Edits to a minibinder against a Planococcaceae HEAT repeat protein

The target was a HEAT repeat domain-containing protein from Planococcaceae.

Target sequence: MERYTLYETYRLGMLIDHFKPKELIEELDEFIENTPTEDIPHVFYVLSLASDRRTMIQLLTDLSQGVDEEIPACIIAGLLHRDQDKYTIEELYRKTSLLASLLKDPDGDVAWEFRTLNEANEEAQLAYGMRFKRKKTRERMLAKNEKALRDALAKYEKYAAEFDNKNWGN

Starting binder sequence: MTRRSRRFYKLLLFLYRLVEDYLSTGDDDIRDFARELLKRLYRRVPESGDDDSDIFLELIEAFFRRLR

Backbone model:
């Protein structure tokens, strides 16, 4: 996995509040610990010393300029699937909506899919608030939409597996 | 055995080079960058519980004095 792909993956993950800066810092500290000095990119020292989320995100933004966002987006979707038990369904909708909005190509597979799923959920929520719909019908629609979101995330499971085997030494 | 971290020696070597770059060029942007990184490292060394923490803190303070 290319180093630029990892920078963009961590950037997206931090922007949607899936990753904390500490998680990246700990990985870079381990790499610095175990890698000969001549093989350590100087930027890893700067990243490992980033003191806050905003600084870390700015550094990652500079490092990921021009990268293809599609693979990082697939990785984030896969990670949301793997870790979905950490989140309520409302949090999953919010994080996937944020992810879709962060991608430069709104017609890319990930952006389009999660934007569409979030629009369907928003329409179901508004229908309850603006129309006299039966409570049971609303509950059934929301359950169907939740299943569709979780099924969509599950399609990206293999990208989470690839991320787990990442190597910073590239 | 006690905790000893190779990464702090590597971080200090990187910062030493940054200090030397400032001293050779007079570039105030390098000085400001090095000072900021030294502040961050100074805060992290005590939190680590490293057995060489006192040595690292003394070195960081010496680097600060050279960046005046």
């Amino acid at each position: 996995m290319e180093r630029y792909t990892l920078y963009e993956t961590y950037r997206l993950g931090m922007l949607i509040d899936h990753f904390k800066p500490k998680e990246l810092i700990e990985e870079l500290d381990e790499f610095i610990e175990n890698t000969p000095t001549e093989d350590i990119p100087h930027v890893f020292y700067v990243l490992s010393l980033a003191s806050d989320r905003r600084t870390m995100i700015q550094l990652l933004t500079d490092l990921s300029q021009g990268v293809d966002e599609e693979i990082p987006a697939c990785i984030i979707a896969g990670l949301l699937h793997r870790d979905q038990d950490k989140y309520t369904i409302e949090e999953l909708y919010r994080k996937t909506s944020l992810l879709a909005s962060l991608l430069k190509d709104p017609d890319g597979d990930v952006a389009w899919e999660f934007r569409t799923l979030n629009e369907a959920n928003e329409e179901a929520q508004l229908a309850y608030g603006m129309r006299f719909k039966r409570k049971k019908t609303r509950e059934r629609m929301l359950a169907k939409n939740e299943k569709a979101l979780r099924d969509a995330l599950a399609k990206y499971e293999k990208y989470a597996a690839e991320f787990d085997n990442k190597n910073w030494g590239n | 055995m006690t905790r000893r971290s190779r990464r702090f020696y590597k971080l200090l070597l990187f910062l030493y080079r940054l200090v030397e770059d400032y001293l050779s060029t007079g570039d105030d942007d390098i000085r400001d960058f090095a000072r900021e990184l030294l502040k961050r490292l100074y805060r992290r060394v005590p939190e680590s519980g490293d057995d060489d923490s006192d040595i690292f803190l003394e070195l960081i303070e010496a680097f600060f004095r050279r960046l005046r």

All structures and effects on binding described here were computed, and none was measured in an experiment.

Mutant 1. Changing binder arginine 7 to lysine, lysine 10 to tyrosine and arginine 43 to histidine gave a far poorer predicted binder than the starting design, the first incumbent. It could not be placed reliably on the target. In the binder's first helix, Arg7 had formed a salt bridge with target Asp29, and Lys10 had hydrogen-bonded to the target backbone at Ile32, Glu33 and Thr35. A rigid tyrosine probably could not reproduce those bonds, although no edit was isolated.

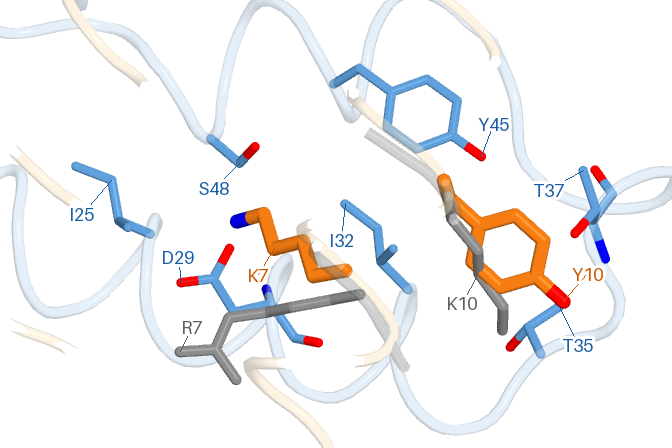
Lysine 10 to tyrosine and arginine 7 to lysine, overlaid on the incumbent's pose near target Asp29, Ile32 and Tyr45, with old side chains gray, new ones orange and target residues blue. Each close-up shows one of several predicted models, with close polar atoms joined by dashes; the text counts only contacts that most of the models share.

Mutant 2. With arginine 7 to aspartate, leucine 41 to isoleucine and arginine 44 to proline, the modelled interaction became much weaker, and no dependable pose emerged. Both arginines had paired with target Asp29, and binder Leu41 had touched target Leu49. Aspartate might repel Asp29 and proline might distort the binder's second helix, but their contributions could not be separated.

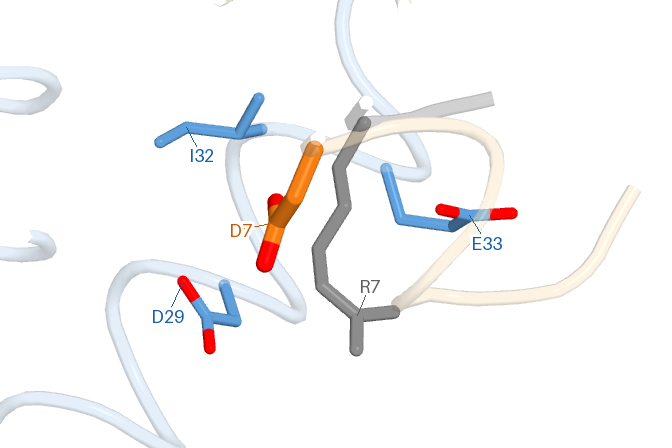
Arginine 7 to aspartate, overlaid on the incumbent's pose beside target Asp29, Ile32 and Glu33.

Mutant 3. Arginine 40 to asparagine was predicted to be neutral and was not retained. Like arginine, the shorter amide in the second helix hydrogen-bonded to the backbone of target Leu49 and lay against Leu49 and Ser51. This suggested that those contacts did not require a positive charge.

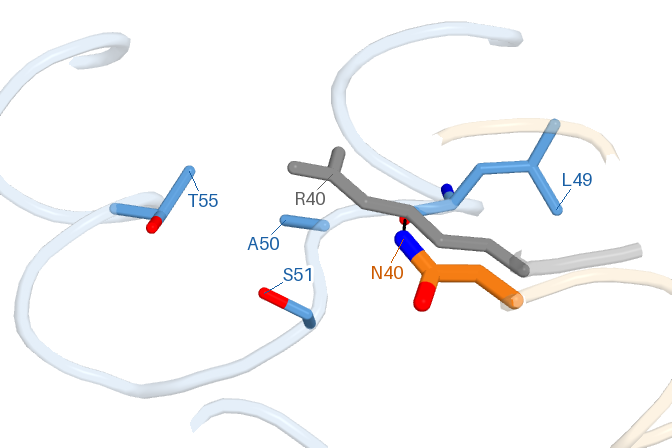
Arginine 40 to asparagine, with target Leu49, Ala50 and Ser51.

Mutant 4. Serine 5 to tyrosine, together with arginine 43 to asparagine, was predicted to be strongly deleterious. Binder Ser5 had hydrogen-bonded to target Glu33, whereas binder Arg43 had only grazed target Ser51. The mutant's placement was uncertain, and these modest contacts did not explain so large a change.

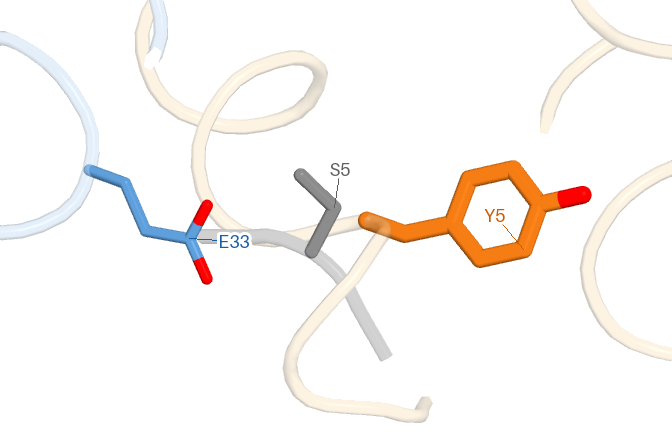
Serine 5 to tyrosine, beside target Glu33.

Mutant 5. Lysine 10 to valine alone was predicted to make the binder bind far more weakly, leaving no trustworthy pose. The lysine had lain against target Ile32, Ile40 and Tyr45 while bonding to the backbone where a target helix runs into a loop. Such turns expose carbonyl oxygens that suit an ammonium group. Valine presumably lacked both the reach and the hydrogen-bond donor for this site.

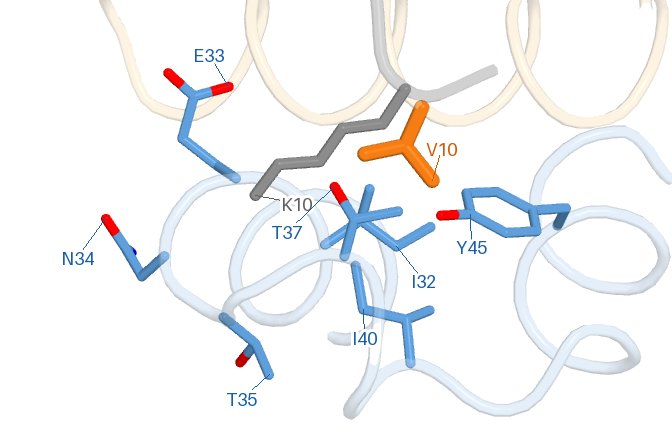
Lysine 10 to valine, overlaid on the incumbent's pose among target Ile32, Glu33, Thr35, Ile40 and Tyr45.

Mutant 6. Phenylalanine 14 to tyrosine plus arginine 40 to isoleucine yielded a much poorer predicted binder without a well-defined pose. Binder Phe14, in the first helix, had rested on target His42, Tyr45 and Val46, where an added hydroxyl might be hard to accommodate. Isoleucine, for its part, offered no side-chain donor for the target backbone at Leu49. Either edit could have been responsible.

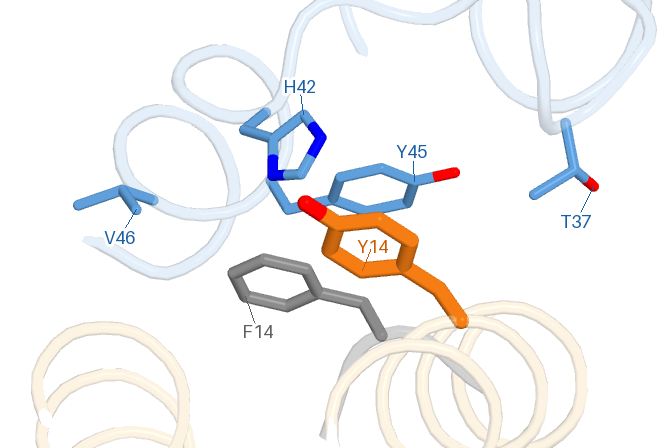
Phenylalanine 14 to tyrosine, with target His42, Tyr45 and Val46.

Mutant 7. After arginine 44 to lysine, the design was predicted to bind more tightly and became the incumbent. From the second helix, lysine kept the salt bridge to target Asp29 and the hydrogen bond to the Ser48 backbone, and it added a bond to the Ser48 side chain. Its compact ammonium group may have fitted between these partners better than a guanidinium. The gain came despite binder Lys10 losing contact with target Ile40 and binder Arg40 losing its bond to target Leu49.

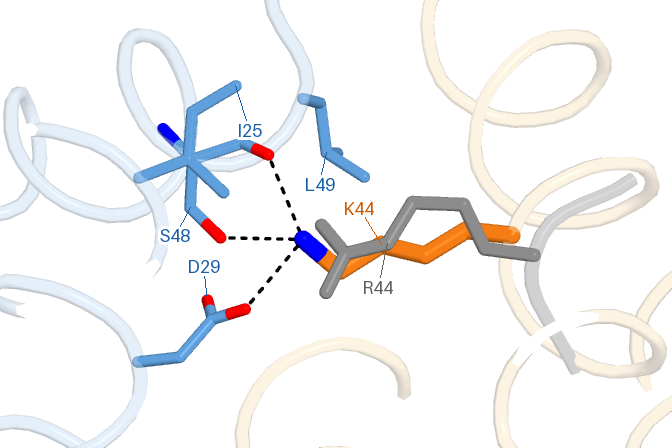
Arginine 44 to lysine, with target Asp29, Ser48 and Leu49.

Mutant 8. Arginine 40 to asparagine, now alongside Lys44, made the modelled interaction far weaker. Asparagine restored the bond to the backbone of target Leu49, and binder Arg7 and Arg17 gained polar contacts with target Glu33 and His42, respectively. However, backbone-mediated bonds between Glu33 and binder Arg6, Arg7 and Lys10 disappeared. Those distant losses may have mattered, but the contacts did not clearly explain why an edit that had been neutral in mutant 3 was so costly here.

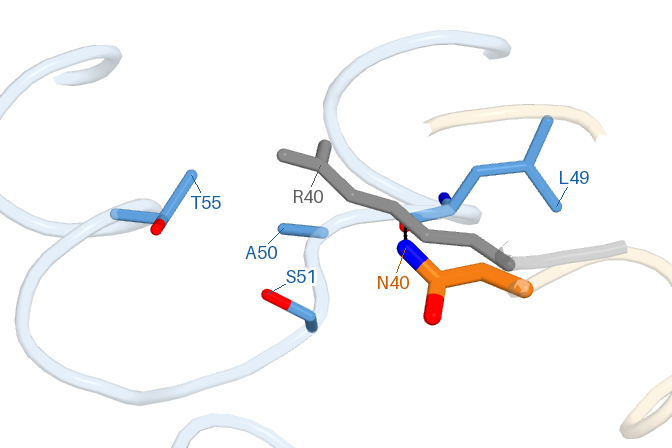
Arginine 40 to asparagine, beside target Leu49, Ala50 and Ser51.

Mutant 9. The pairing of lysine 10 to leucine with arginine 40 to asparagine was predicted to be highly deleterious. Leucine touched target Ile32, Thr37 and Tyr45 but made none of lysine's backbone hydrogen bonds, and the binder shifted on the target. Nonpolar contact seemed an inadequate substitute, although Asn40, again bonded to target Leu49, had been very unfavorable by itself in this incumbent.

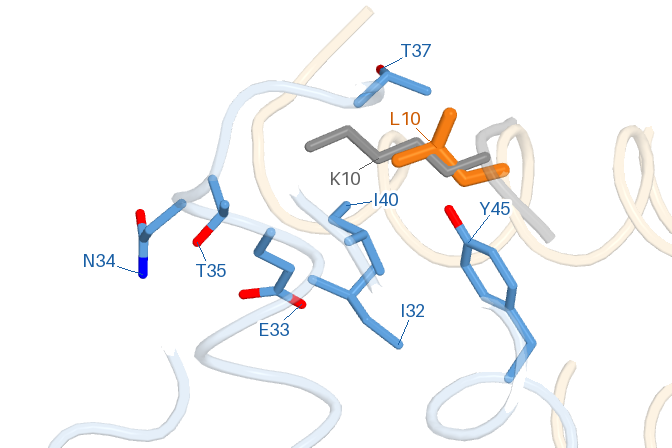
Lysine 10 to leucine, with target Ile32, Thr35, Thr37 and Tyr45.

Mutant 10. A design combining lysine 10 to arginine, arginine 17 to methionine and arginine 40 to asparagine was predicted to bind much more weakly and had no reliable placement. Binder Arg17 had lacked a consistent partner, while Lys10 had been bonded to the target backbone. Because the design included Asn40, the loss could not be assigned to either of the other edits.

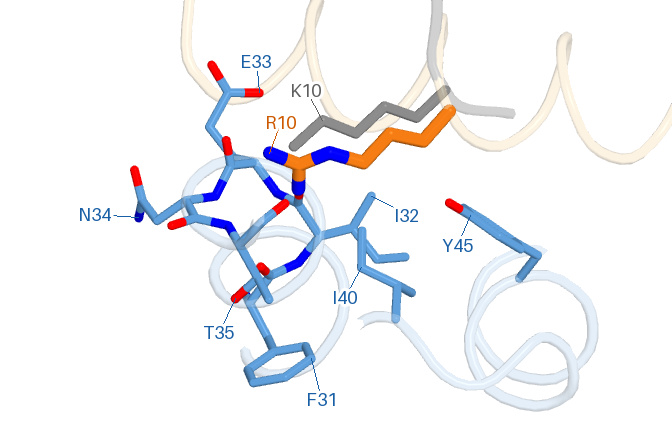
Lysine 10 to arginine, overlaid on the incumbent's pose near target Ile32, Glu33, Thr35 and Tyr45.

Mutant 11. Arginine 7 to leucine with arginine 40 to asparagine produced a better predicted binder, and both edits were carried forward. Leucine gave up the salt bridge to target Asp29 but still lay against Asp29 and Ile32. Asn40 bonded to the backbone of target Leu49, while binder Lys10 traded contact with target Tyr45 for Ile40. This design differed from mutant 8 only at position 7, so leucine accounted for the reversal. Plausibly it covered nonpolar Ile32 well, while binder Lys44 still supplied a charge partner for Asp29.

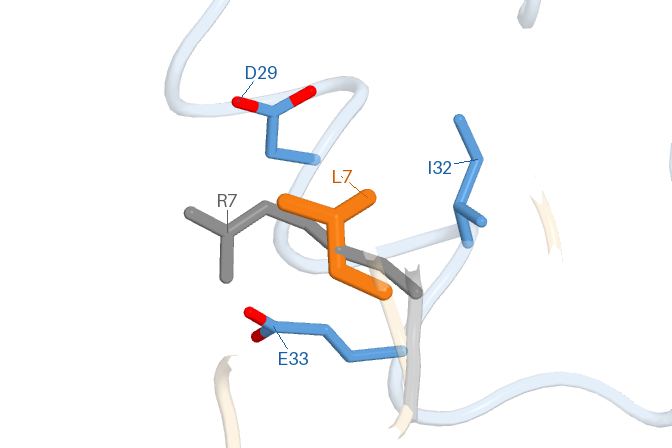
Arginine 7 to leucine, with target Asp29, Ile32 and Glu33.

Mutant 12. When arginine 3 to lysine, arginine 6 to isoleucine and arginine 17 to methionine were added, the modelled interaction grew stronger, giving a new incumbent. Lys3 exchanged a salt bridge with target Glu33 for a hydrogen bond to Asn34, while still touching Glu33. Ile6 lost the bond to the Glu33 backbone and only brushed that residue. Met17 settled against target His42, extending the first helix's contact surface, and binder Arg4 gained a salt bridge to target Asp29. No single edit could be credited.

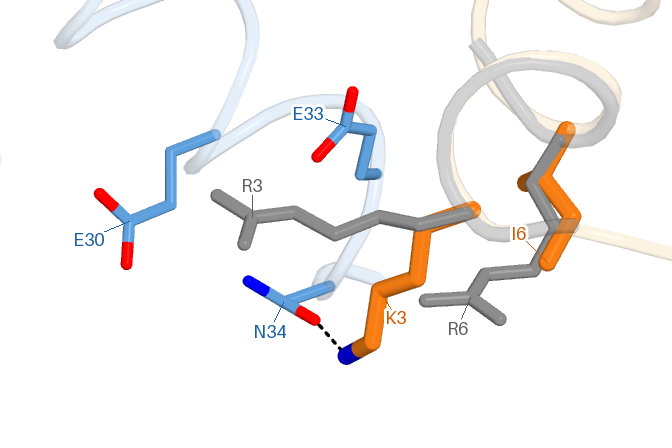
Arginine 3 to lysine and arginine 6 to isoleucine, with target Glu30, Glu33 and Asn34.

Mutant 13. With lysine 10 to arginine as its sole edit, the mutant was predicted to bind more weakly. Arginine preserved the bonds to the target backbone at Ile32 and Thr35 and the contacts with Ile32 and Ile40, and it added a hydrogen bond to Thr37. The contacts therefore did not account for the decline, though the broader guanidinium may have fitted less comfortably.

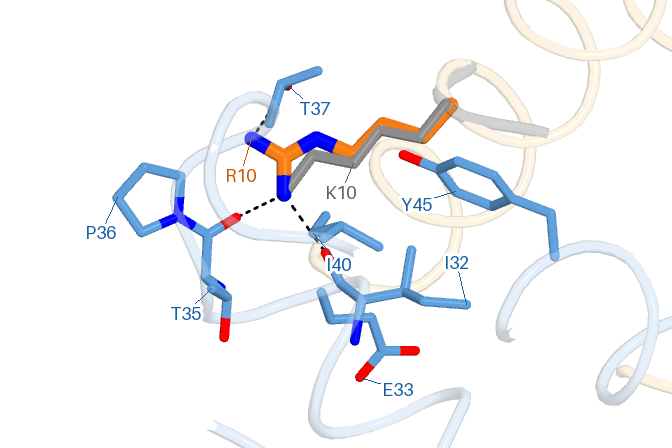
Lysine 10 to arginine, among target Ile32, Thr35, Thr37 and Ile40.

Mutant 14. Lysine 3 to asparagine, arginine 4 to tyrosine and phenylalanine 33 to leucine were together predicted to be severely deleterious, and the pose became uncertain. The edits removed positive charges facing the target's acidic helix, including that of binder Arg4, which had bridged to Asp29 and Glu33. They also replaced the second-helix ring that had touched target Val46. Poorer charge pairing or looser packing could each have contributed.

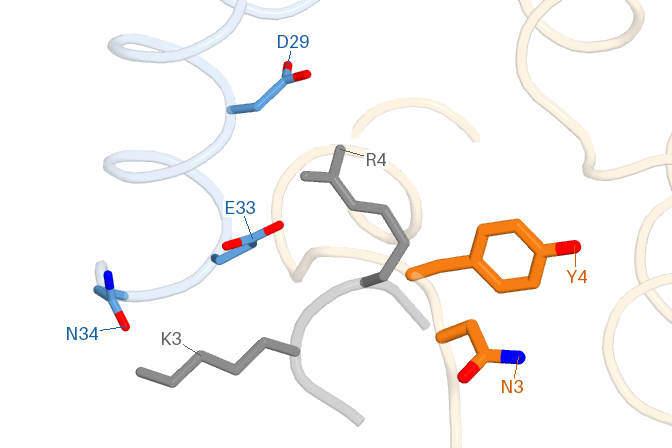
Lysine 3 to asparagine and arginine 4 to tyrosine, overlaid on the incumbent's pose near target Asp29, Glu33 and Asn34.

Mutant 15. Isoleucine 6 to tyrosine, leucine 7 to arginine and phenylalanine 14 to isoleucine left a far poorer predicted binder that could not be positioned with confidence. Binder Ile6 had been marginal to the interface, but restoring Arg7 undid the edit that had distinguished mutant 11 from mutant 8. Isoleucine at position 14 might also have covered target His42, Tyr45 and Val46 less fully than a ring.

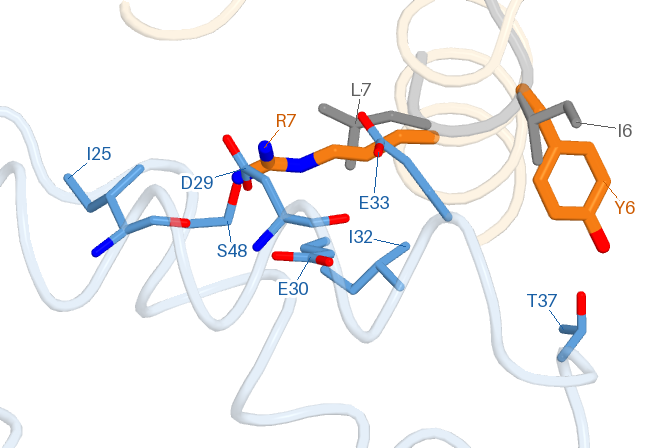
Leucine 7 to arginine and isoleucine 6 to tyrosine, overlaid on the incumbent's pose beside target Asp29, Ile32 and Glu33.

Mutant 16. On changing lysine 3 to glutamate, phenylalanine 14 to asparagine and lysine 44 to arginine, the modelled interaction weakened greatly and no credible pose remained. The edits put a negative charge where binder Lys3 had touched target Glu33, replaced the ring over target Tyr45 and Val46 with a small amide, and reversed the gain of mutant 7. Each was a plausible cause.

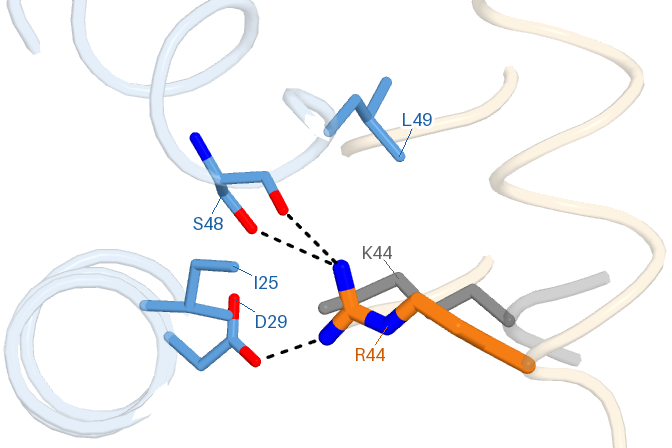
Lysine 44 to arginine, with target Asp29, Ser48 and Leu49.

Mutant 17. The design carrying leucine 7 to histidine, leucine 11 to valine and asparagine 40 to methionine was predicted to bind far more weakly, with an unreliable pose. Histidine was more polar than the leucine beside target Ile32, and valine was shorter than the leucine against target Tyr45 and Leu49. Methionine could not donate asparagine's bond to the Leu49 backbone. These possible costs were not tested separately.

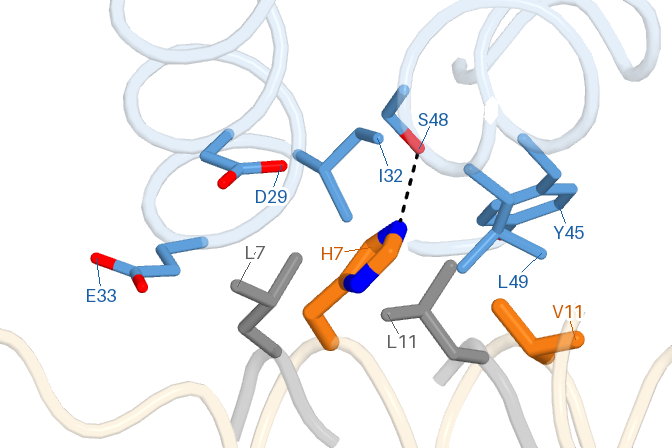
Leucine 7 to histidine and leucine 11 to valine, with target Ile32, Tyr45 and Leu49.

Mutant 12 was the best design overall. It carried Lys3, Ile6, Leu7, Met17, Asn40 and Lys44, had a confidently modelled interface, and was predicted to bind far more tightly than the starting design.

Final binder sequence: MTKRSILFYKLLLFLYMLVEDYLSTGDDDIRDFARELLKNLYRKVPESGDDDSDIFLELIEAFFRRLR

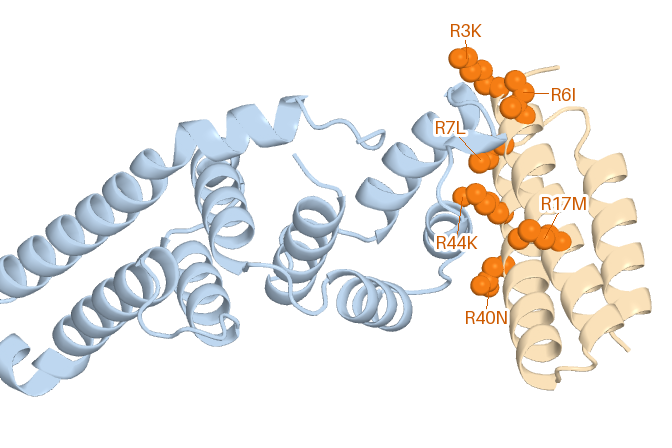
The final complex, with the target pale blue, the binder pale orange and side chains that differ from the start shown as orange spheres.

The predictions favored a nonpolar surface bordered by well-placed hydrogen-bond donors. Binder Leu11, Phe14, Met17, Phe33, Leu37 and Leu41 covered the target helix bearing His42, Tyr45, Val46 and Leu49, although none was tested alone. The best-supported preferences were lysine at position 10 for the target backbone at Ile32 and Thr35, lysine at 44 for target Asp29 and Ser48, and leucine at 7 against target Ile32. Positive residues at binder positions 3 and 4 complemented target Asp29 and Glu33. Asparagine at 40 bonded to the target Leu49 backbone, but appeared in improved designs only alongside Leu7.

The predictions argued against replacing binder Lys10, even with arginine, and against keeping Arg7 when Asn40 and Lys44 were both present. Less certainly, since the evidence came from combined edits, they disfavored acidic residues facing target Asp29 or Glu33, proline in the binder's second helix, and smaller or more polar side chains at binder positions 11, 14 and 33.